Designing a minibinder against NusB

The target is NusB, a transcription antitermination protein, here from a Rhodospirillaceae bacterium.

Target sequence: MTNNRRQRQLARLAAVQALFQLEANGQTAASVIHEFKEFRLNQATREQEVTSVDRALFSQIVASVDREIRELDTKIEGVLVGGWTILRLDPTSRALLRAACFELKGSSVPARVIIKEYVDIAGGFGGKEETAFVNAALDTLARKIRQEEMSKRAEEGG

The site is mostly helical. It mixes nonpolar residues such as F20, F39 and F125 with polar and charged ones such as Q17, Q21, E35 and R40, and it takes in loop residues including R46, G126 and G127. The binder has 85 residues and meets the site with its second and third helices.

Starting binder: SIIEEAEEALKKAEEAFDKLEKNPSRENMKEFYKRMFELEDALEEADDDADDDDDDDDDEEIIREMRRRFMKYIALSGTYYQKIQ

The two are predicted to dock like this:
């Protein structure tokens, strides 16, 4: 894994945790970003070799999700079965889907990479059923948000 | 075992939280987040090992419960950040 990819993966994990935290306790996005930068993003590994988190990506995800939450929730609800609102989801899954939806909407990173990274995060928090749900939801979101990219992959994959 | 290592890391994180709750300070907040980081690392290692075994349903439930406790402590930490300000 490249150093930059690891730094971005850590930023995504931290952002999901921060979004979960601010919803659970009512902190502002600015407050939770400052807390994480002071206490969470400076942790050393056991080996003291890989500690860098992509702080810009972390801040961007948390601030942008907070600012754009109504649009993101509308998109996510559009892929939920049975007319579920996003508030019926487990809070960890809700935070995760919000972060992933933001990246699908606004990043140049390929959709399959975004999906893989957030499904990996989901696997760390939930069981097999939760992870499968997240994967299916993100695949459907990507097909709607990234139509040109996803059509191209369907043709190549056969 | 790897599950026992994750349980020990959880115990240490809970002890650090108890100290933080009783005495909100920057030093106790740093210790708490250090133990939470170590717990997260141990849980990732436990998840990787669970792929290998014949009794994985019980182990998966144990790991899942520890993850719920981890997220609970994440949610509570902002309260004490505000007190330290």
């Amino acid at each position: 894994m490249t150093n930059n990819r690891r730094q971005r993966q850590l930023a995504r994990l931290a952002a999901v945790q921060a979004l979960f935290q601010l919803e659970a306790n009512g902190q502002t996005a600015a407050s939770v970003i400052h807390e994480f930068k002071e206490f969470r993003l400076n942790q050393a590994t056991r080996e003291q070799e890989v500690t860098s988190v992509d702080r810009a990506l972390f801040s961007q995800i948390v601030a942008s999700v907070d600012r754009e939450i109504r649009e993101l929730d509308t998109k996510i609800e559009g892929v939920l079965v049975g007319g579920w609102t996003i508030l019926r989801l487990d809070p960890t899954s809700r935070a995760l889907l919000r972060a992933a939806c933001f990246e699908l909407k606004g990043s140049s990173v390929p959709a399959r990479v975004i999906i893989k990274e957030y499904v990996d995060i989901a696997g760390g928090f939930g069981g097999k059923e939760e992870t499968a749900f997240v994967n299916a939801a993100l695949d459907t979101l990507a097909r709607k948000i990234r139509q040109e990219e996803m059509s191209k992959r369907a043709e190549e994959g056969g | 075992s790897i599950i026992e290592e994750a349980e020990e890391a959880l115990k240490k994180a809970e002890e650090a939280f108890d100290k933080l709750e009783k005495n909100p300070s920057r030093e106790n907040m740093k210790e708490f987040y250090k133990r939470m980081f170590e717990l997260e690392d141990a849980l990732e290692e436990a998840d990787d090992d669970a792929d290998d075994d014949d009794d994985d349903d019980d182990d998966e439930e144990i790991i899942r419960e520890m993850r719920r406790r981890f997220m609970k402590y994440i949610a509570l930490s902002g309260t004490y950040y505000q007190k330290i300000q």

Nothing here is measured: all structures and effects on binding are a model's predictions. Each mutant carries one swap in the binder and is compared with the working design, the best one so far.

1. Is it true, as a colleague thinks, that A75H is predicted to bind more poorly than the starting design? Yes, it is. In the third helix, the binder's A75 rests against the target's F20, and its backbone hydrogen-bonds to the target's N25. Histidine may be too bulky here, but the model cannot place this mutant reliably, so its contacts are unknown.

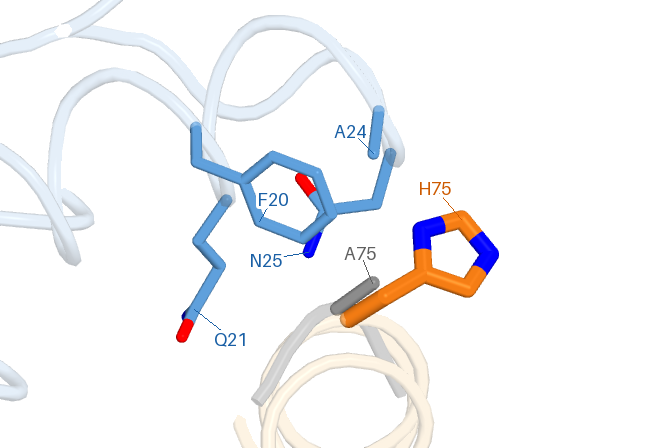
A75H near the target's F20, Q21, A24 and N25, with the old side chain gray, the new one orange and target residues blue. These views use one predicted model apiece and draw its polar contacts as dashes; the discussion ignores those that don't recur across predictions.

2. Is F37N predicted to strengthen or weaken binding? To strengthen it. F37, in the second helix, lies against the target's Q43, A44 and T45. Asparagine still touches Q43 and hydrogen-bonds to the target's R40 and the backbone of its F39. Elsewhere, the binder's E40 gains a salt bridge with the target's R40, and the binder's Y81 a hydrogen bond to the target's H34. A small amide seems to suit these polar partners better than a ring does. F37N becomes the working design.

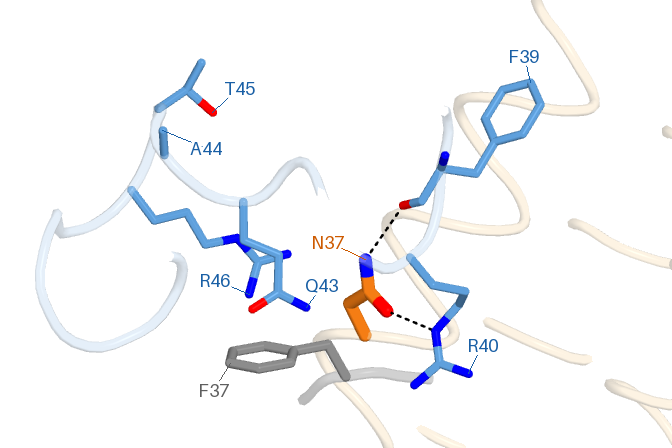
F37N with the target's F39, R40, Q43, A44 and T45.

3. Does predicted binding get worse or better with K34L? Most likely neither. The second-helix lysine only grazes the target's R46, and leucine only grazes its Q43. With so little contact either way, charge seems to matter little here. K34 stays.

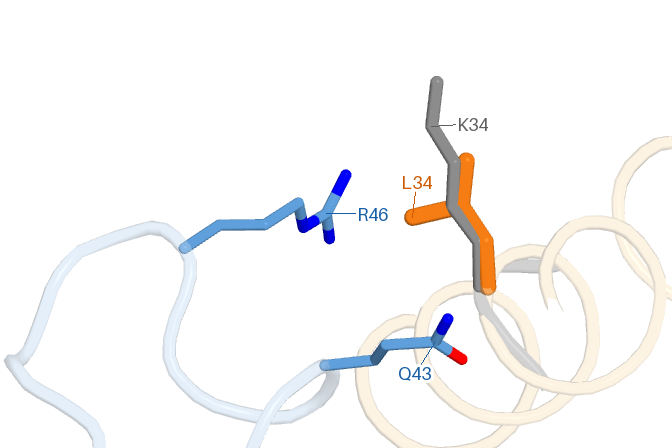
K34L with the target's Q43 and R46.

4. Would a colleague be right to expect poorer binding from I74Y? Yes, predicted binding is far weaker. I74, in the third helix, sits against the target's Q21, whereas tyrosine reaches the target's R40, touching it and forming a hydrogen bond. Meanwhile the binder's N37 loses its bond to the F39 backbone, its E40 loses the bond to Q17, and its R64 leaves G127. The large ring probably disturbs the polar network around the target's R40. I74 stays.

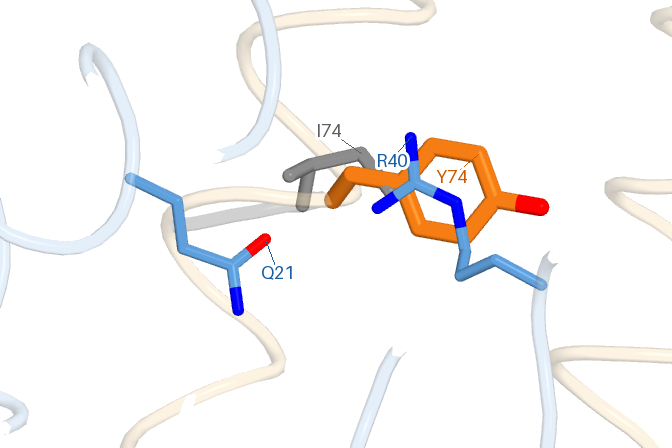
I74Y with the target's Q21 and R40.

5. Is Y81N expected to strengthen or weaken binding? To weaken it. Late in the third helix, Y81 lies across the target's E35 and F39 and hydrogen-bonds to its H34 and E38. Asparagine merely brushes E35 and F39, and the binder's Q82 loses touch with the target's Q27. The amide appears too short to cover this surface, and the swap is dropped.

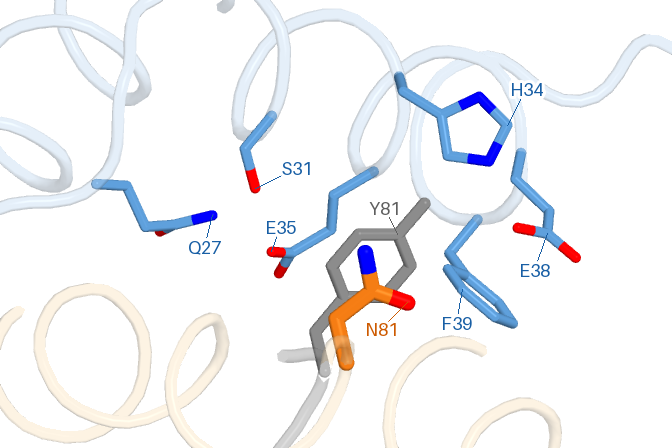
Y81N with the target's H34, E35, E38 and F39.

6. Can you tell me whether predicted binding gets worse or better with Y81W? Worse, most likely. Tryptophan covers the target's H34, E35 and F39 but makes none of tyrosine's hydrogen bonds, and the binder's R64 loses contact with G127. Together with Y81N, this suggests that the position benefits from both a ring and a well-placed hydroxyl. Y81 stays.

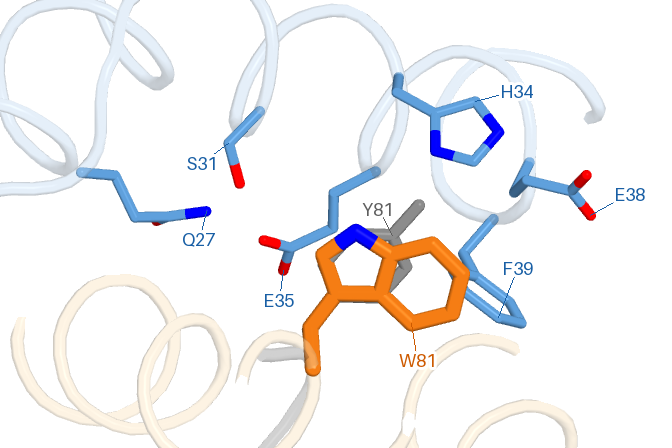
Y81W with the target's H34, E35, E38 and F39.

7. Is it true that N37Y is predicted to bind more poorly than the working design? Yes. Tyrosine keeps the contact with the target's Q43 but gives up asparagine's hydrogen bonds to R40 and the F39 backbone. The binder's M29 gains contact with the target's E35, while its Q82 leaves Q27. Phenylalanine and tyrosine both trail asparagine, probably because neither can put a polar group so close to the helix. N37 stays.

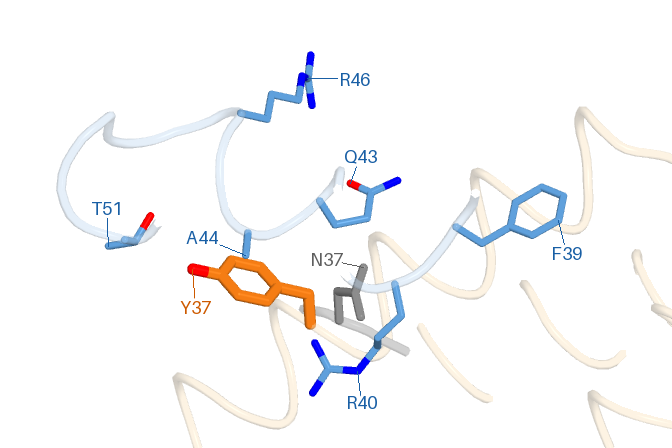
N37Y with the target's F39, R40 and Q43.

8. Does the model have A75T strengthening or weakening binding? Weakening it. Threonine preserves the backbone hydrogen bond to the target's N25, but touches A24 in place of F20. The binder's R64 also comes away from G126 and G127, and its Y81 loses the bond to H34. Even a modestly larger side chain may shift how the third helix sits. A75 stays.

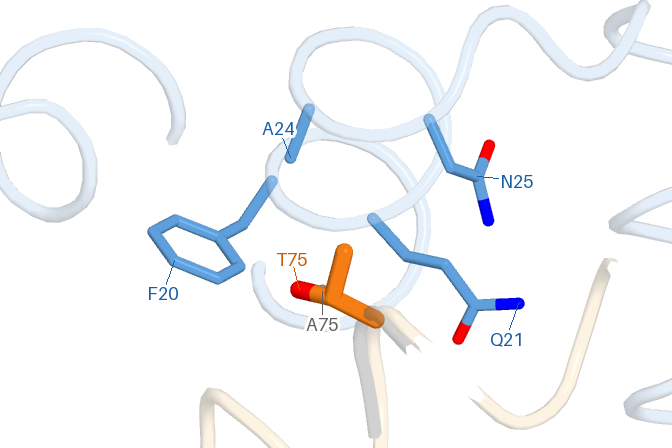
A75T with the target's F20, A24 and N25.

9. Is binding expected to get worse or better with E40L? Worse, most likely. The binder's E40, in the second helix, hydrogen-bonds to the target's Q17 and forms a salt bridge with the target's R40. Leucine can do neither and hardly reaches R40. The binder also loses the N37 bond to the F39 backbone and the contacts of R64 with G127 and Q82 with Q27. A nonpolar group seems ill suited to these partners, and the swap is dropped.

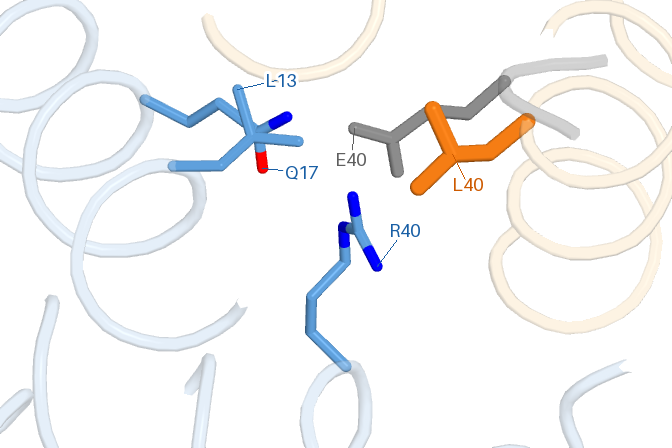
E40L with the target's L13, Q17 and R40.

10. A colleague suspects that S77H binds more poorly than the working design; does the model agree? Yes, it predicts much weaker binding. In the third helix, both serine and histidine hydrogen-bond to the target's E35, so the contacts do not explain the drop. One possibility is that the ring needs more room than this spot offers. S77 stays.

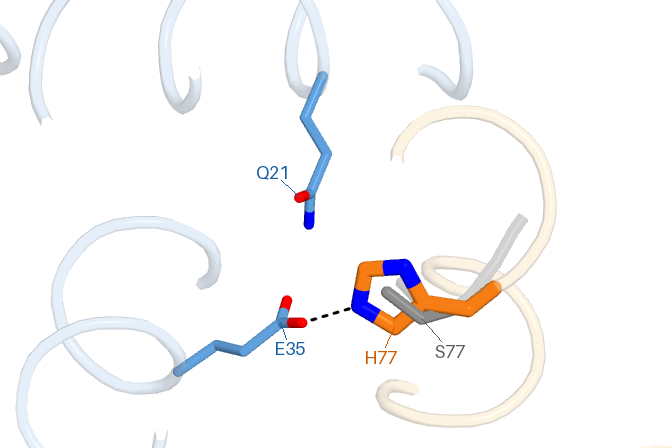
S77H with the target's Q21 and E35.

11. Is Q85L predicted to strengthen or weaken binding? To weaken it. Q85, the binder's last residue, lies just past the third helix and lightly touches the target's H34 and E38. Leucine makes no lasting contact, and the binder's R64 leaves G127. A polar end may suit these neighbors better, though such faint contacts explain little. Q85 stays.

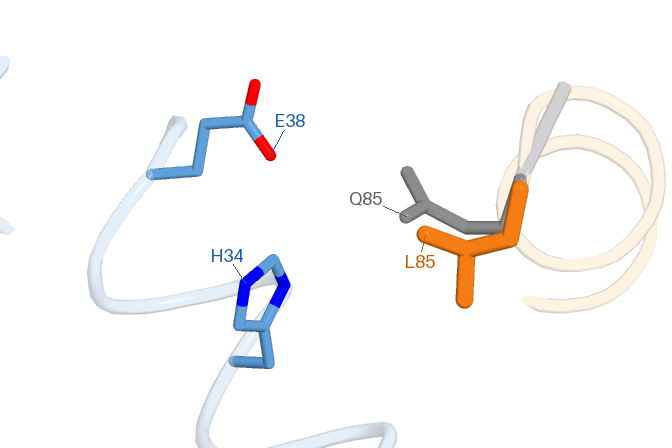
Q85L with the target's H34 and E38.

12. Does F70Y make predicted binding worse or better? Worse, most likely. F70, in the third helix, leans on the target's Q17. Tyrosine keeps that contact and adds hydrogen bonds to the target's Q17 and R40, so the contacts alone do not account for the result. The hydroxyl may have to shed water to reach partners that the binder's E40 already serves. F70 stays.

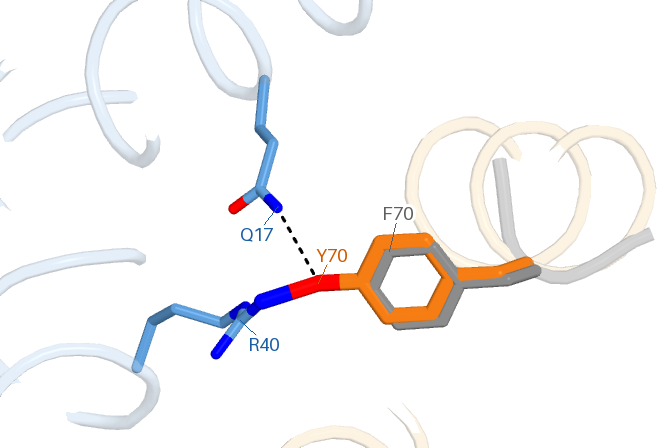
F70Y with the target's Q17 and R40.

13. Is it true that A75H, now in a binder carrying N37, is predicted to bind more poorly than the working design? Yes. Histidine touches the target's A24 but loses alanine's contact with F20 and the backbone bond to N25, and the binder's R64 leaves G127. As with threonine, the likely trouble is extra bulk where the helix approaches the target closely. A75 stays.

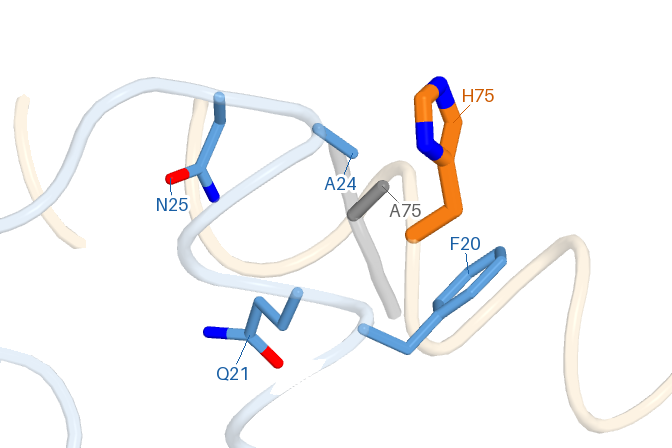
A75H with the target's F20, A24 and N25.

14. Is M29I expected to strengthen or weaken binding? To weaken it. Both side chains reach from the second helix to the target's F39, so the contacts offer no clear reason. Flexible methionine may fit the ring more closely than branched isoleucine can. M29 stays.

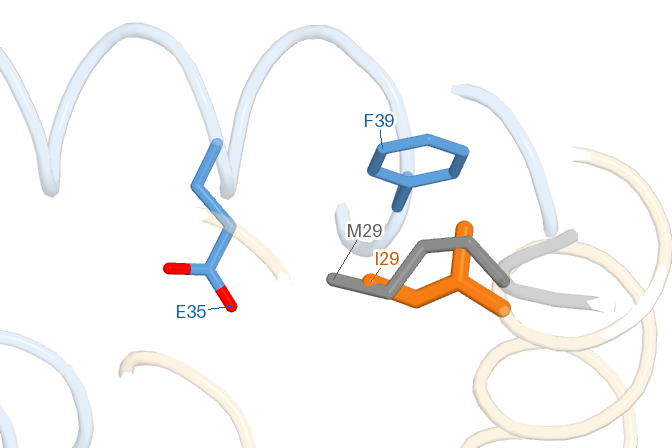
M29I with the target's E35 and F39.

15. Can you tell me whether predicted binding gets worse or better with E40Q? Worse, most likely. Glutamine retains the hydrogen bond to the target's Q17 but cannot form the salt bridge with the target's R40. The binder's N37 loses its bond to the F39 backbone, and its R64 leaves G126 and G127. Since glutamine is nearly glutamate's shape, this result and E40L point to the negative charge as what matters. E40 stays.

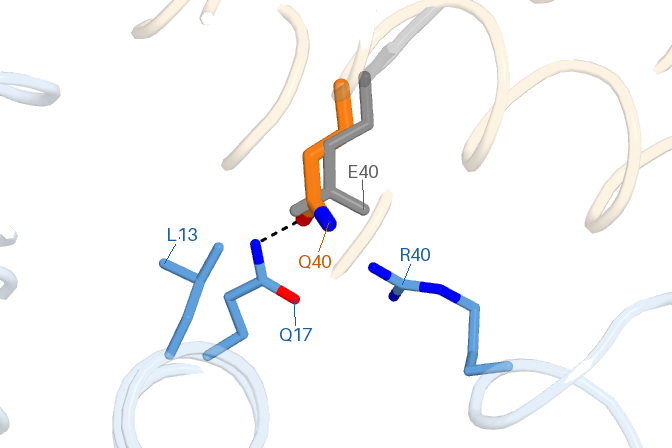
E40Q with the target's L13, Q17 and R40.

16. Is a colleague right to expect poorer binding from I3L? No, predicted binding is comparable. The position is in the first helix, where neither isoleucine nor leucine keeps in contact with the target. A conservative swap away from the interface plausibly changes little. I3 stays.

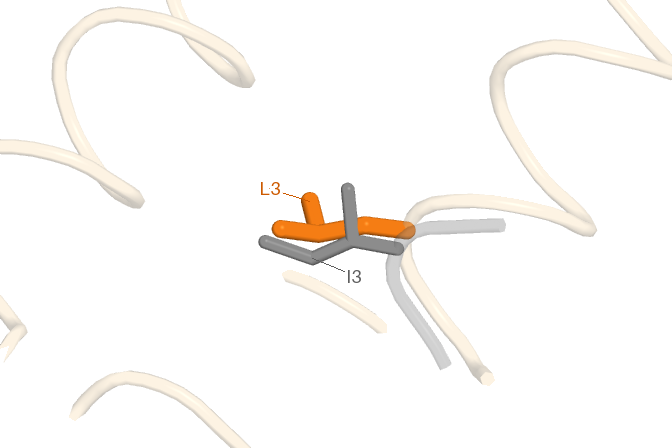
I3L, with no target residue close enough to be drawn.

17. Is R67V predicted to strengthen or weaken binding? To strengthen it greatly. R67, in the third helix, touches the target's G124 and F125 and hydrogen-bonds to the G124 backbone. Valine keeps only the contact with F125, so the gain is not a matter of added contacts. A compact nonpolar group may sit against that ring more easily than a long charged one that is costly to bury. R67V joins the working design.

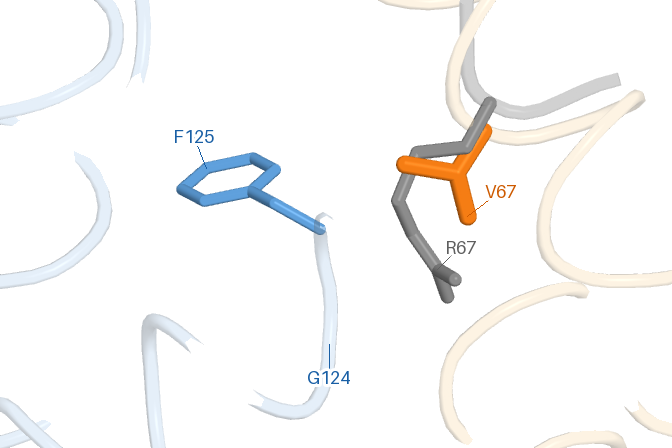
R67V with the target's G124 and F125.

The best design overall carries F37N and R67V. It is predicted to bind far better than the start, and the model is confident in its interface.

Final binder: SIIEEAEEALKKAEEAFDKLEKNPSRENMKEFYKRMNELEDALEEADDDADDDDDDDDDEEIIREMVRRFMKYIALSGTYYQKIQ

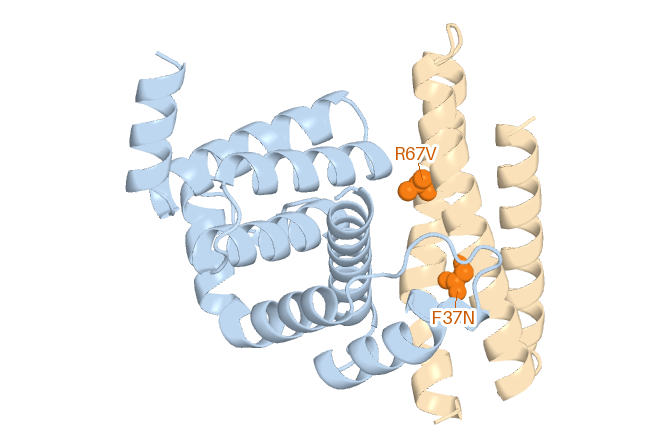
The whole final complex, with the target pale blue, the binder pale orange and the side chains that differ from the start as orange spheres.

What does this target want from a binder? Around the target's Q17 and R40, the predictions favor a polar network from the second helix. That means a small amide at binder position 37, bonding to R40, T45 and the F39 backbone, and an acid at position 40, bonding to Q17 and pairing with R40 and R46. Against the target's F39, they favor methionine over isoleucine at 29, and tyrosine over asparagine or tryptophan at 81, although Y81 shows no hydrogen bonds in the final complex.

Along the third helix, the predictions favor compact side chains: valine at 67 against the target's F125, isoleucine at 74 against F20 and Q21, alanine at 75 against F20, and serine at 77 bonding to Q21 and E35. The binder's R26, Y33, E44, R64 and M71 also contribute contacts in the final model, but no mutant tests them.

The predictions argue against aromatic rings at 37, bulkier residues at 74, 75 or 77, removing the charge at 40, adding a hydroxyl at 70 and putting leucine at 85. They also caution against judging a swap by its hydrogen bonds alone: I74Y and F70Y add them and fare worse, while R67V gives up its bond and fares far better.